Mutating an antibody against dihydroneopterin aldolase

The target is dihydroneopterin aldolase from Rhodospirillales: MRISEATLVLRGFEVQASIGIHDFEKAAPQRLLIDIELTLNSAARPEADHIDHVVDYDFLRTETAKLLTARHYELQETLCHDIAEFCLARSEVRHVSVYSRKPDVYPDCESVGFRLMASK

The starting antibody Fv, with each chain numbered sequentially: VH: EVQLVESGGGLVQPGRSLRLSCTASGFTFGIFYMDWVRQAPGKGLEWVAEIANKFRDYHTEYAESVKGRFTISRDDSKSIVYLQMNSLRTEDTALYYCTRNVIRKGRYGPGVVMDVWGKGTTVTVSS VL: DIQMTQSPSSVSASVGDRVTITCRASQSIDYDLNWYQQKPGKAPKLLIYKADSLESGVPSRFSGSGSGTDFTLTISSLQPEDFASYFCQQRYSPPLTFGGGTKVEME

A model of the two together, with the target as the first chain:
């Protein structure tokens, strides 16, 4: 078997976030849903079933949480850019897709969001 | 589990001071605005004070009845909000609640709610 | 400051009754009105926000309506666990203010 592509997926990561340009968004946190997909280069794929050969994806959750506790984000675009940057700083990552969305802003929409895709 | 636990209440004489604490757990404390709400025996609810998060420079607001006497503060590293109460009066006798604010999606747009409350701590100011 | 006037201050009712509580603001607050329930010896609990939206886990027998200055909380068929005090709160502008409360008691 030849593996052509391997992708690490974090989907539906729900956090309370300080995000948005409106006064009410600055006065209380809101739900934010985050999807991150990392396409890995061939050097990052494990050759054996060992923990030390596996890309540590807890990193996505912990680094995203650090960003969200460090500042108020005005725009989801800026948050997605910062997430993409720390992901692409990893040598094993070739491509990242980040999708951030606010489910609680508009009564007639499921959510409003921003998706960003980037490569080395 | 999200929890707020108040402490530091007691019986004090008028003119004395008392400090209340509210310990938070189960959520990212540092991004929330935190409020104190009190309830005198047999009476309704009265908003007391609010403290913003670090992104709003910990801005504080007070009810007129406590301004100049009470100070709200927080320690984000310990997930604690405080209420320093100086020059206590008999009318400050109440059960003091700690609560947090969050956005909810409403039919007519988003709204801010107090979704989690502690059980309260009792302050009695009596001669 | 925006004053919130609740009526009645108390009501005696039986299980199965329809109970209506009103809250009147001293000026328009659009839809920025929340309702809280408080059982004896317990902390307040959010029931309804933005005038008519039910908080998760709140039974459908509770409903809210109104806008501007006049708001209503309705319990369509009173249950034993609904004997409590109910408070409205405006979020339109600081200072945050609550209504005086309505105590719902067993007849």
């Amino acid at each position: 078997m030849r593996i052509s592509e391997a992708t690490l997926v974090l989907r539906g990561f729900e956090v309370q976030a300080s995000i948005g340009i409106h006064d009410f968004e600055k006065a209380a946190p809101q739900r934010l849903l985050i999807d991150i997909e990392l396409t890995l280069n061939s050097a990052a794929r494990p050759e054996a079933d060992h923990i030390d050969h596996v890309v540590d994806y807890d990193f996505l959750r912990t680094e995203t949480a650090k960003l969200l506790t460090a500042r108020h984000y005005e725009l989801q675009e800026t948050l997605c850019h910062d997430i993409a940057e720390f992901c692409l700083a990893r040598s094993e990552v070739r491509h990242v897709s980040v999708y951030s969305r606010k489910p609680d802003v508009y009564p007639d929409c499921e959510s409003v969001g921003f998706r960003l895709m980037a490569s080395k | 589990e999200v929890q707020l636990v108040e402490s530091g209440g007691g019986l004090v004489q008028p003119g004395r001071s008392l400090r209340l604490s509210c310990t938070a757990s189960g959520f990212t404390f540092g991004i929330f605005y935190m409020d104190w709400v009190r309830q005198a025996p047999g009476k309704g609810l009265e908003w007391v004070a609010e403290i913003a998060n670090k992104f709003r420079d910990y801005h504080t607001e007070y009810a007129e009845s406590v301004k100049g006497r009470f100070t709200i503060s927080r320690d984000d590293s310990k997930s604690i909000v405080y209420l320093q109460m100086n020059s206590l009066r008999t009318e400050d006798t109440a059960l003091y609640y700690c609560t947090r604010n969050v956005i909810r999606k409403g039919r007519y747009g988003p709204g801010v709610v107090m979704d989690v409350w502690g059980k309260g701590t009792t302050v009695t100011v009596s001669s | 400051d925006i004053q919130m006037t609740q009526s009645p201050s108390s009501v005696s009712a039986s299980v199965g009754d329809r109970v209506t509580i009103t809250c009147r603001a001293s000026q328009s607050i659009d839809y920025d009105l929340n309702w809280y329930q408080q059982k004896p010896g317990k902390a307040p609990k959010l029931l309804i926000y933005k005038a008519d939206s039910l908080e998760s886990g709140v039974p459908s027998r509770f409903s809210g309506s109104g806008s501007g200055t006049d708001f209503t909380l309705t319990i369509s068929s009173l249950q034993p666990e609904d004997f409590a005090s109910y408070f409205c709160q405006q979020r339109y502008s600081p200072p945050l203010t609550f209504g005086g409360g309505t105590k719902v008691e067993m007849e």

Every structure and every effect on binding described here comes from computation rather than experiment.

VH Lys105 hydrogen-bonds to the backbone of target Pro103, Tyr106 and Cys109, while VH Val112 rests on target Ala28. Does mutating Lys105 to Asn and Val112 to Tyr do anything to binding?

Result: Yes, it weakens predicted binding. No reliable pose emerges. Asn may be too short to reach that backbone, but either mutation could be responsible.

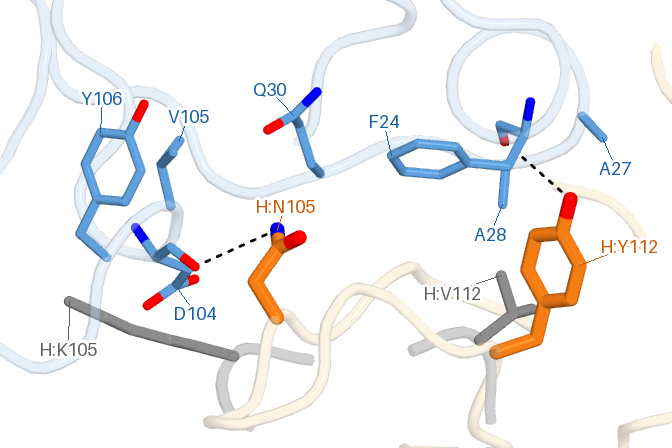
VH Lys105 to Asn and Val112 to Tyr, with old side chains gray, new ones orange, and target residues including Ala28, Asp104 and Tyr106 blue. Throughout, dashed lines are the polar contacts of just the one model drawn; the text counts only contacts that most of the models share.

VH Phe55, in CDR-H2, lies against target Ser18, Ala70, Arg71 and His72. Would one anticipate the Phe55 to His variant binding less well than the start?

Result: Yes, weaker binding is predicted. Its placement is uncertain, but a smaller, more polar ring may cover this patch poorly.

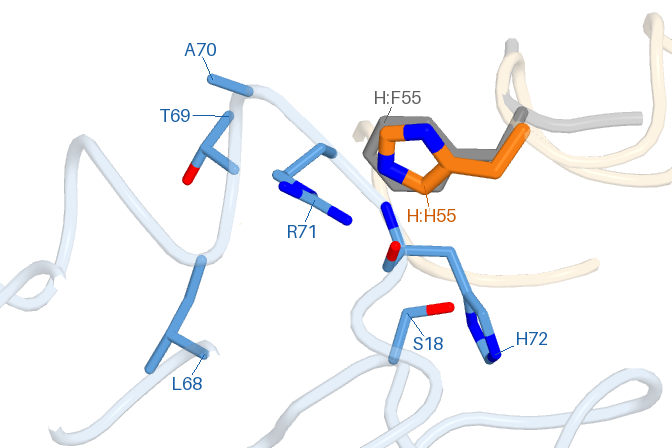
VH Phe55 to His, near target Ser18, Ala70, Arg71 and His72.

VH Ile103, in CDR-H3, contacts target Phe24, Ala28, Pro29 and Gln30, pairing backbones with Pro29. Should I expect Ile103 to Arg to boost binding?

Result: No, expect a decline. The new contacts are unresolved, though a charge plausibly suits this largely nonpolar spot badly.

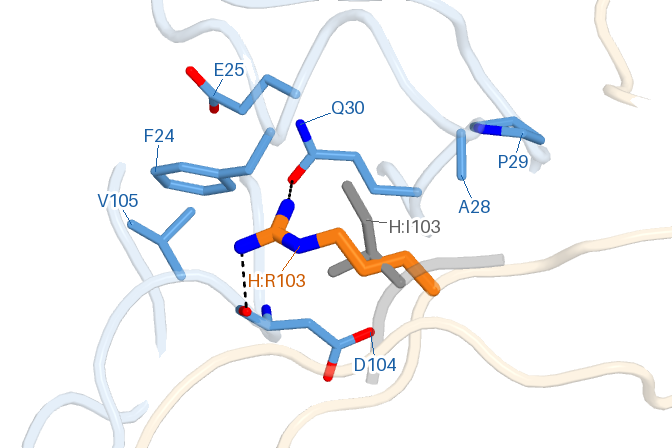
VH Ile103 to Arg, near target Phe24, Pro29 and Gln30.

VH Tyr33 touches target Ala27 and hydrogen-bonds to the Lys26 backbone, while VH Ile103 sits by target Phe24. Tyr33 to Arg with Ile103 to Tyr: keep or toss?

Result: Toss; predicted binding worsens. With paired mutations and no dependable structure, the cause stays open.

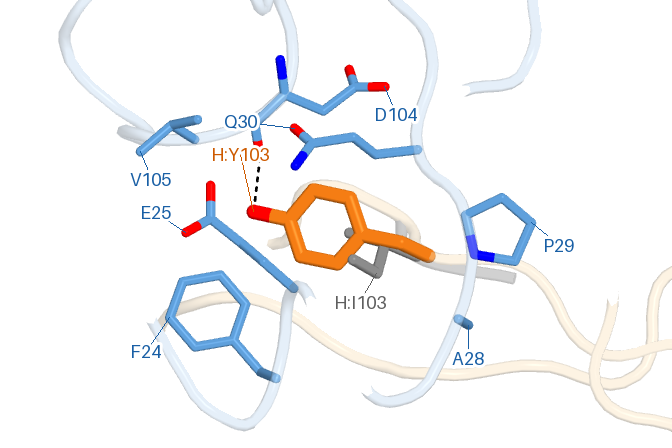
VH Ile103 to Tyr, near target Phe24, Ala28 and Pro29.

VH Val102, in CDR-H3, only grazes target Gln16, Ala28 and Pro29. Where does the Val102 to Phe variant stand relative to the start?

Result: Far ahead in predicted binding, and it becomes the working design. Phe lies against target Gln16, Pro29, Gln30 and Arg31, so its broad ring probably fills space that Val leaves empty.

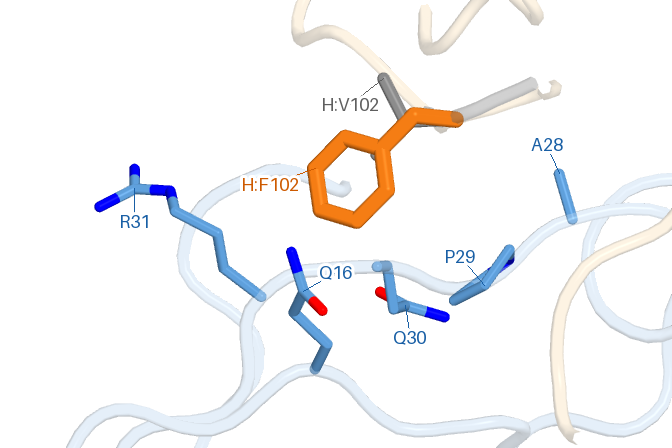
VH Val102 to Phe, near target Gln16, Pro29, Gln30 and Arg31.

VH Phe102 now spans that patch. Does Phe102 to Leu affect binding at all?

Result: Yes, modelled binding weakens, so Phe stays. Leu packs against target Pro29 alone, suggesting that being hydrophobic is not enough without the ring's reach.

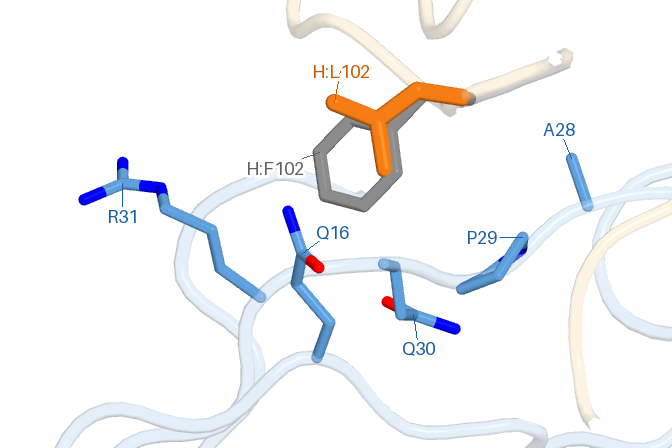
VH Phe102 to Leu, near target Gln16, Pro29 and Arg31.

VH Arg100, at the base of CDR-H3, just brushes target Gln16. Would one anticipate the Arg100 to Gly variant binding less well than the working design?

Result: Yes, much weaker binding is expected. Gly makes no lasting contact, although VH Ile31 gains one with target Ser18. The contacts do not explain so large a loss; perhaps Arg supports a loop shape that flexible Gly cannot hold.

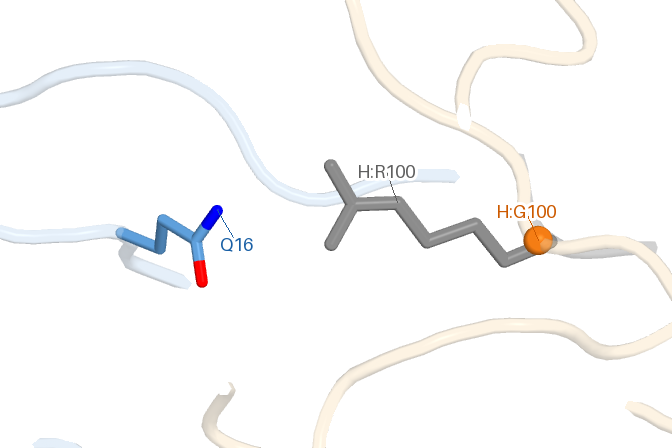
VH Arg100 to Gly, near target Gln16.

VH Phe27, in CDR-H1, skims target Gln16, while VH Phe102 covers target Gln16 and Pro29 through Arg31. Should I expect Phe27 to Leu with Phe102 to Tyr to boost binding?

Result: No, expect a decline. Leu still skims Gln16, and Tyr keeps the ring's contacts while adding a hydrogen bond to the target Arg31 backbone. The contacts offer no explanation, and neither mutation can be singled out.

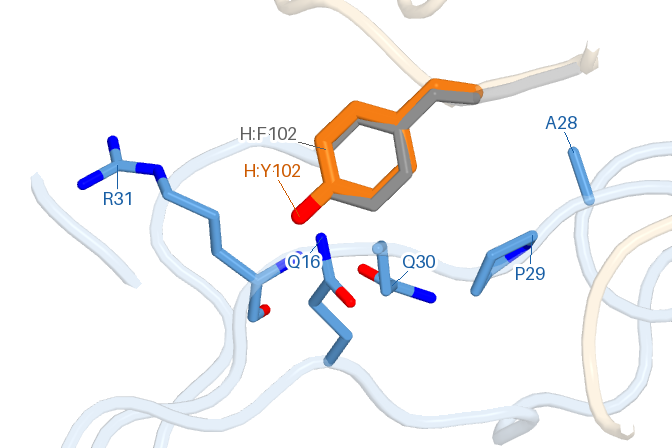
VH Phe102 to Tyr, near target Gln16, Pro29 and Arg31.

In the working design, VH Ile103 meets target Phe24, Glu25, Ala28, Pro29 and Gln30. Ile103 to Met: keep or toss?

Result: Keep; predicted binding improves, and Met joins the working design. It retains target Phe24, Gln30 and the backbone bond to Pro29, trading its other packing for Asp104 and Val105. A flexible, uncharged chain probably reaches this second target loop more easily than branched Ile.

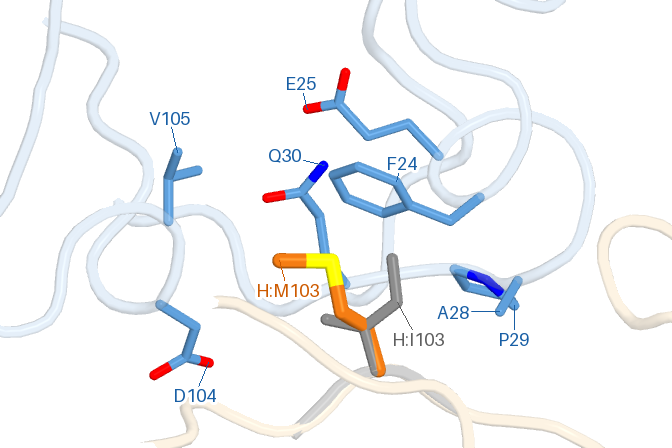
VH Ile103 to Met, near target Phe24, Gln30, Asp104 and Val105.

VH Phe102 covers the patch around target Pro29, and VH Pro110 leans on target Phe24. Where does the variant with Phe102 to Ser and Pro110 to Ile stand against the working design?

Result: Far behind in predicted binding, with no trustworthy pose. Losing the aromatic ring, proline's stiffening of the loop, or both could account for it.

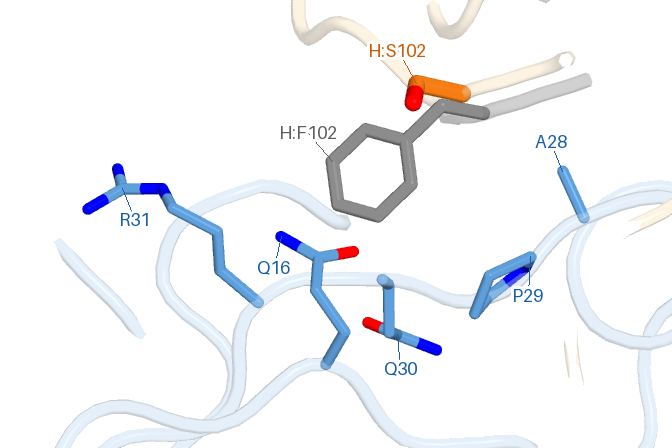
VH Phe102 to Ser, near target Gln16, Pro29 and Arg31.

VH Thr28 touches target Thr69, and VH Phe55 covers target Ser18 and Ala70 through His72. Does combining Thr28 to Tyr with Phe55 to Thr do anything to binding?

Result: Yes, it greatly weakens computed binding. Tyr adds target Ala65 and VH Ile31 gains target Ser18, but Thr55 holds only target His72, through packing and a backbone hydrogen bond. Lost ring packing may outweigh the gains, though Tyr could also do harm.

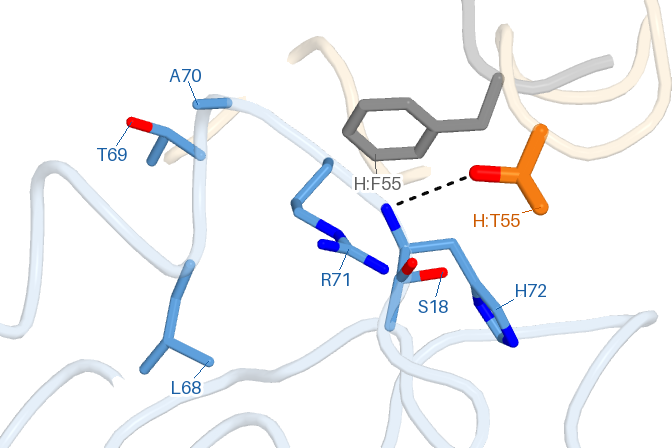
VH Phe55 to Thr, near target Ser18, Ala70, Arg71 and His72.

VH Phe102 still contacts target Gln16 and Pro29 through Arg31. Would the Phe102 to Ile variant be expected to bind less well than the working design?

Result: Yes, a loss is predicted. Ile packs only against target Gln16. Like Val and Leu, it seems unable to span the patch.

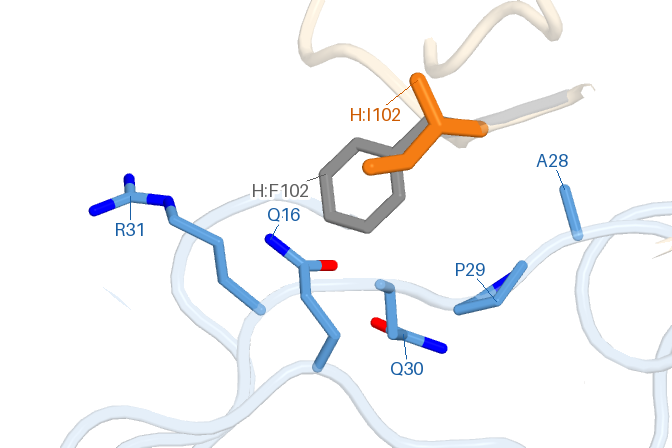
VH Phe102 to Ile, near target Gln16, Pro29 and Arg31.

VH Tyr33, in CDR-H1, now rests against target Lys26 and Ala27, while VH Asn101 scarcely reaches target Ala27, Ala28 and Pro29. Should I expect Tyr33 to His with Asn101 to Arg to boost binding?

Result: Yes, a boost is predicted, and both enter the working design. His hydrogen-bonds to the backbone of target Lys26 and Ala27, and VH Arg56 gains a bond to that Lys26 backbone. VH Arg101 remains in marginal contact. The new bonds may explain the gain, but this variant cannot divide the credit.

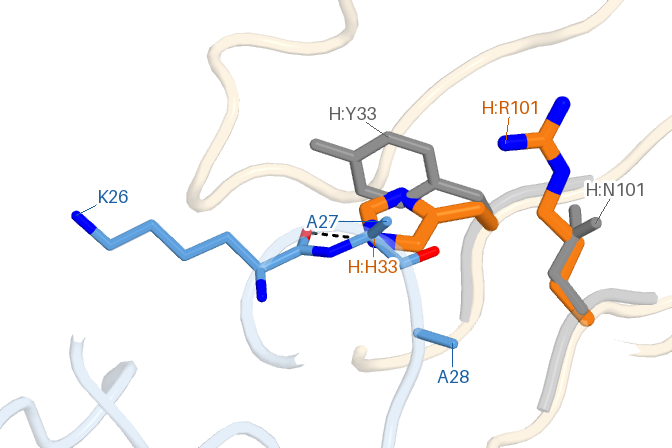
VH Tyr33 to His and Asn101 to Arg, near target Lys26, Ala27 and Ala28.

VH His33 makes those bonds and lies against target Ala27. His33 to Tyr, leaving VH Arg101 in place: keep or toss?

Result: Toss; modelled binding worsens. Tyr keeps only the Ala27 packing, VH Arg56 loses its backbone bond, and VH Thr28 loses target Thr69. His itself therefore matters here, probably because its compact ring sets nitrogens close to the target backbone.

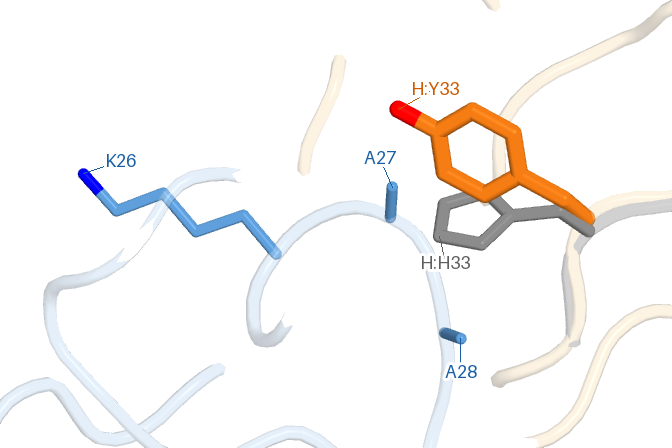
VH His33 to Tyr, near target Lys26, Ala27 and Ala28.

VH Lys54, in CDR-H2, now only grazes target Thr69 and Ala70. Where does the Lys54 to Phe variant stand relative to the working design?

Result: Behind it in predicted binding. Phe finds no stable contact. Lys hydrogen-bonds to the target Thr69 backbone in the starting model, so this edge may prefer a flexible polar group.

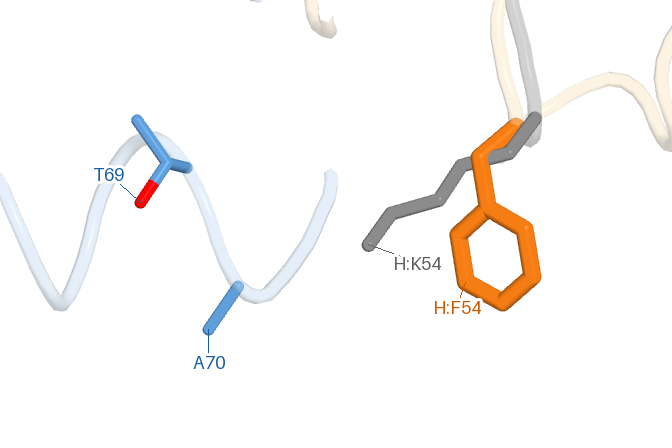
VH Lys54 to Phe, near target Thr69 and Ala70.

VH Arg107, in CDR-H3, lightly brushes target Pro107. Does Arg107 to Tyr do anything to binding at all?

Result: Not really; it is predicted to be about neutral, and Arg stays. Tyr makes the same faint contact, suggesting that neither side chain contributes much.

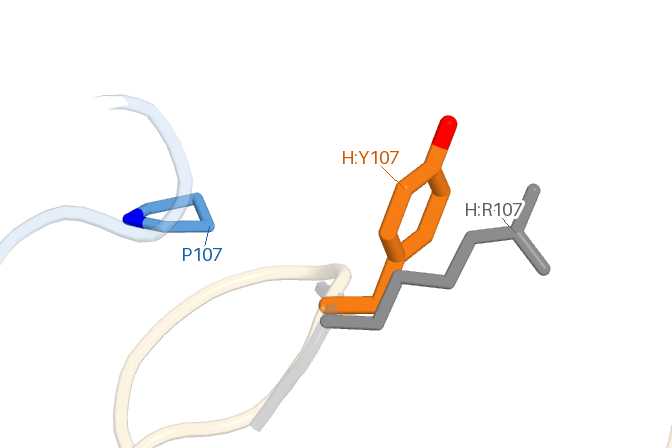
VH Arg107 to Tyr, near target Pro107.

The best design carries VH Tyr33 to His, Asn101 to Arg, Val102 to Phe and Ile103 to Met, with VL unchanged. Its interface is confidently modelled, and it is predicted to bind far better than the start.

Its sequence is: VH: EVQLVESGGGLVQPGRSLRLSCTASGFTFGIFHMDWVRQAPGKGLEWVAEIANKFRDYHTEYAESVKGRFTISRDDSKSIVYLQMNSLRTEDTALYYCTRRFMRKGRYGPGVVMDVWGKGTTVTVSS VL: DIQMTQSPSSVSASVGDRVTITCRASQSIDYDLNWYQQKPGKAPKLLIYKADSLESGVPSRFSGSGSGTDFTLTISSLQPEDFASYFCQQRYSPPLTFGGGTKVEME

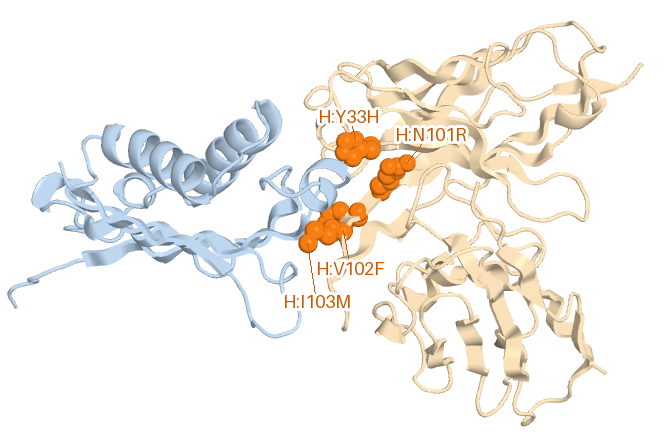
The whole final complex, with the target pale blue, the binder pale orange, and side chains that differ from the start as orange spheres.

What does this target want from a binder? The predictions favor a VH interface built on broad, nonpolar packing. VH Phe102 spans target Gln16 and Pro29 through Arg31, flexible VH Met103 bridges target Phe24 and Val105, and VH Phe55 covers target Ser18 and Ala70 through His72. VH Thr28, Ile31, Phe32, Pro110 and Val112 add modelled packing, though none is tested alone.

They also favor polar side chains that reach the target's backbone: compact VH His33, alongside VH Arg56, at target Lys26, and long VH Lys105 at the loop around target Tyr106. VH Arg100 and Lys54 are worth retaining despite their faint contacts, while the separate value of VH Arg101 is unsettled.

The predictions disfavor aliphatic residues at VH 102, Arg at VH 103, a smaller polar residue at VH 55, Phe at VH 54 and especially Gly at VH 100. An added hydrogen bond alone does not guarantee better predicted binding.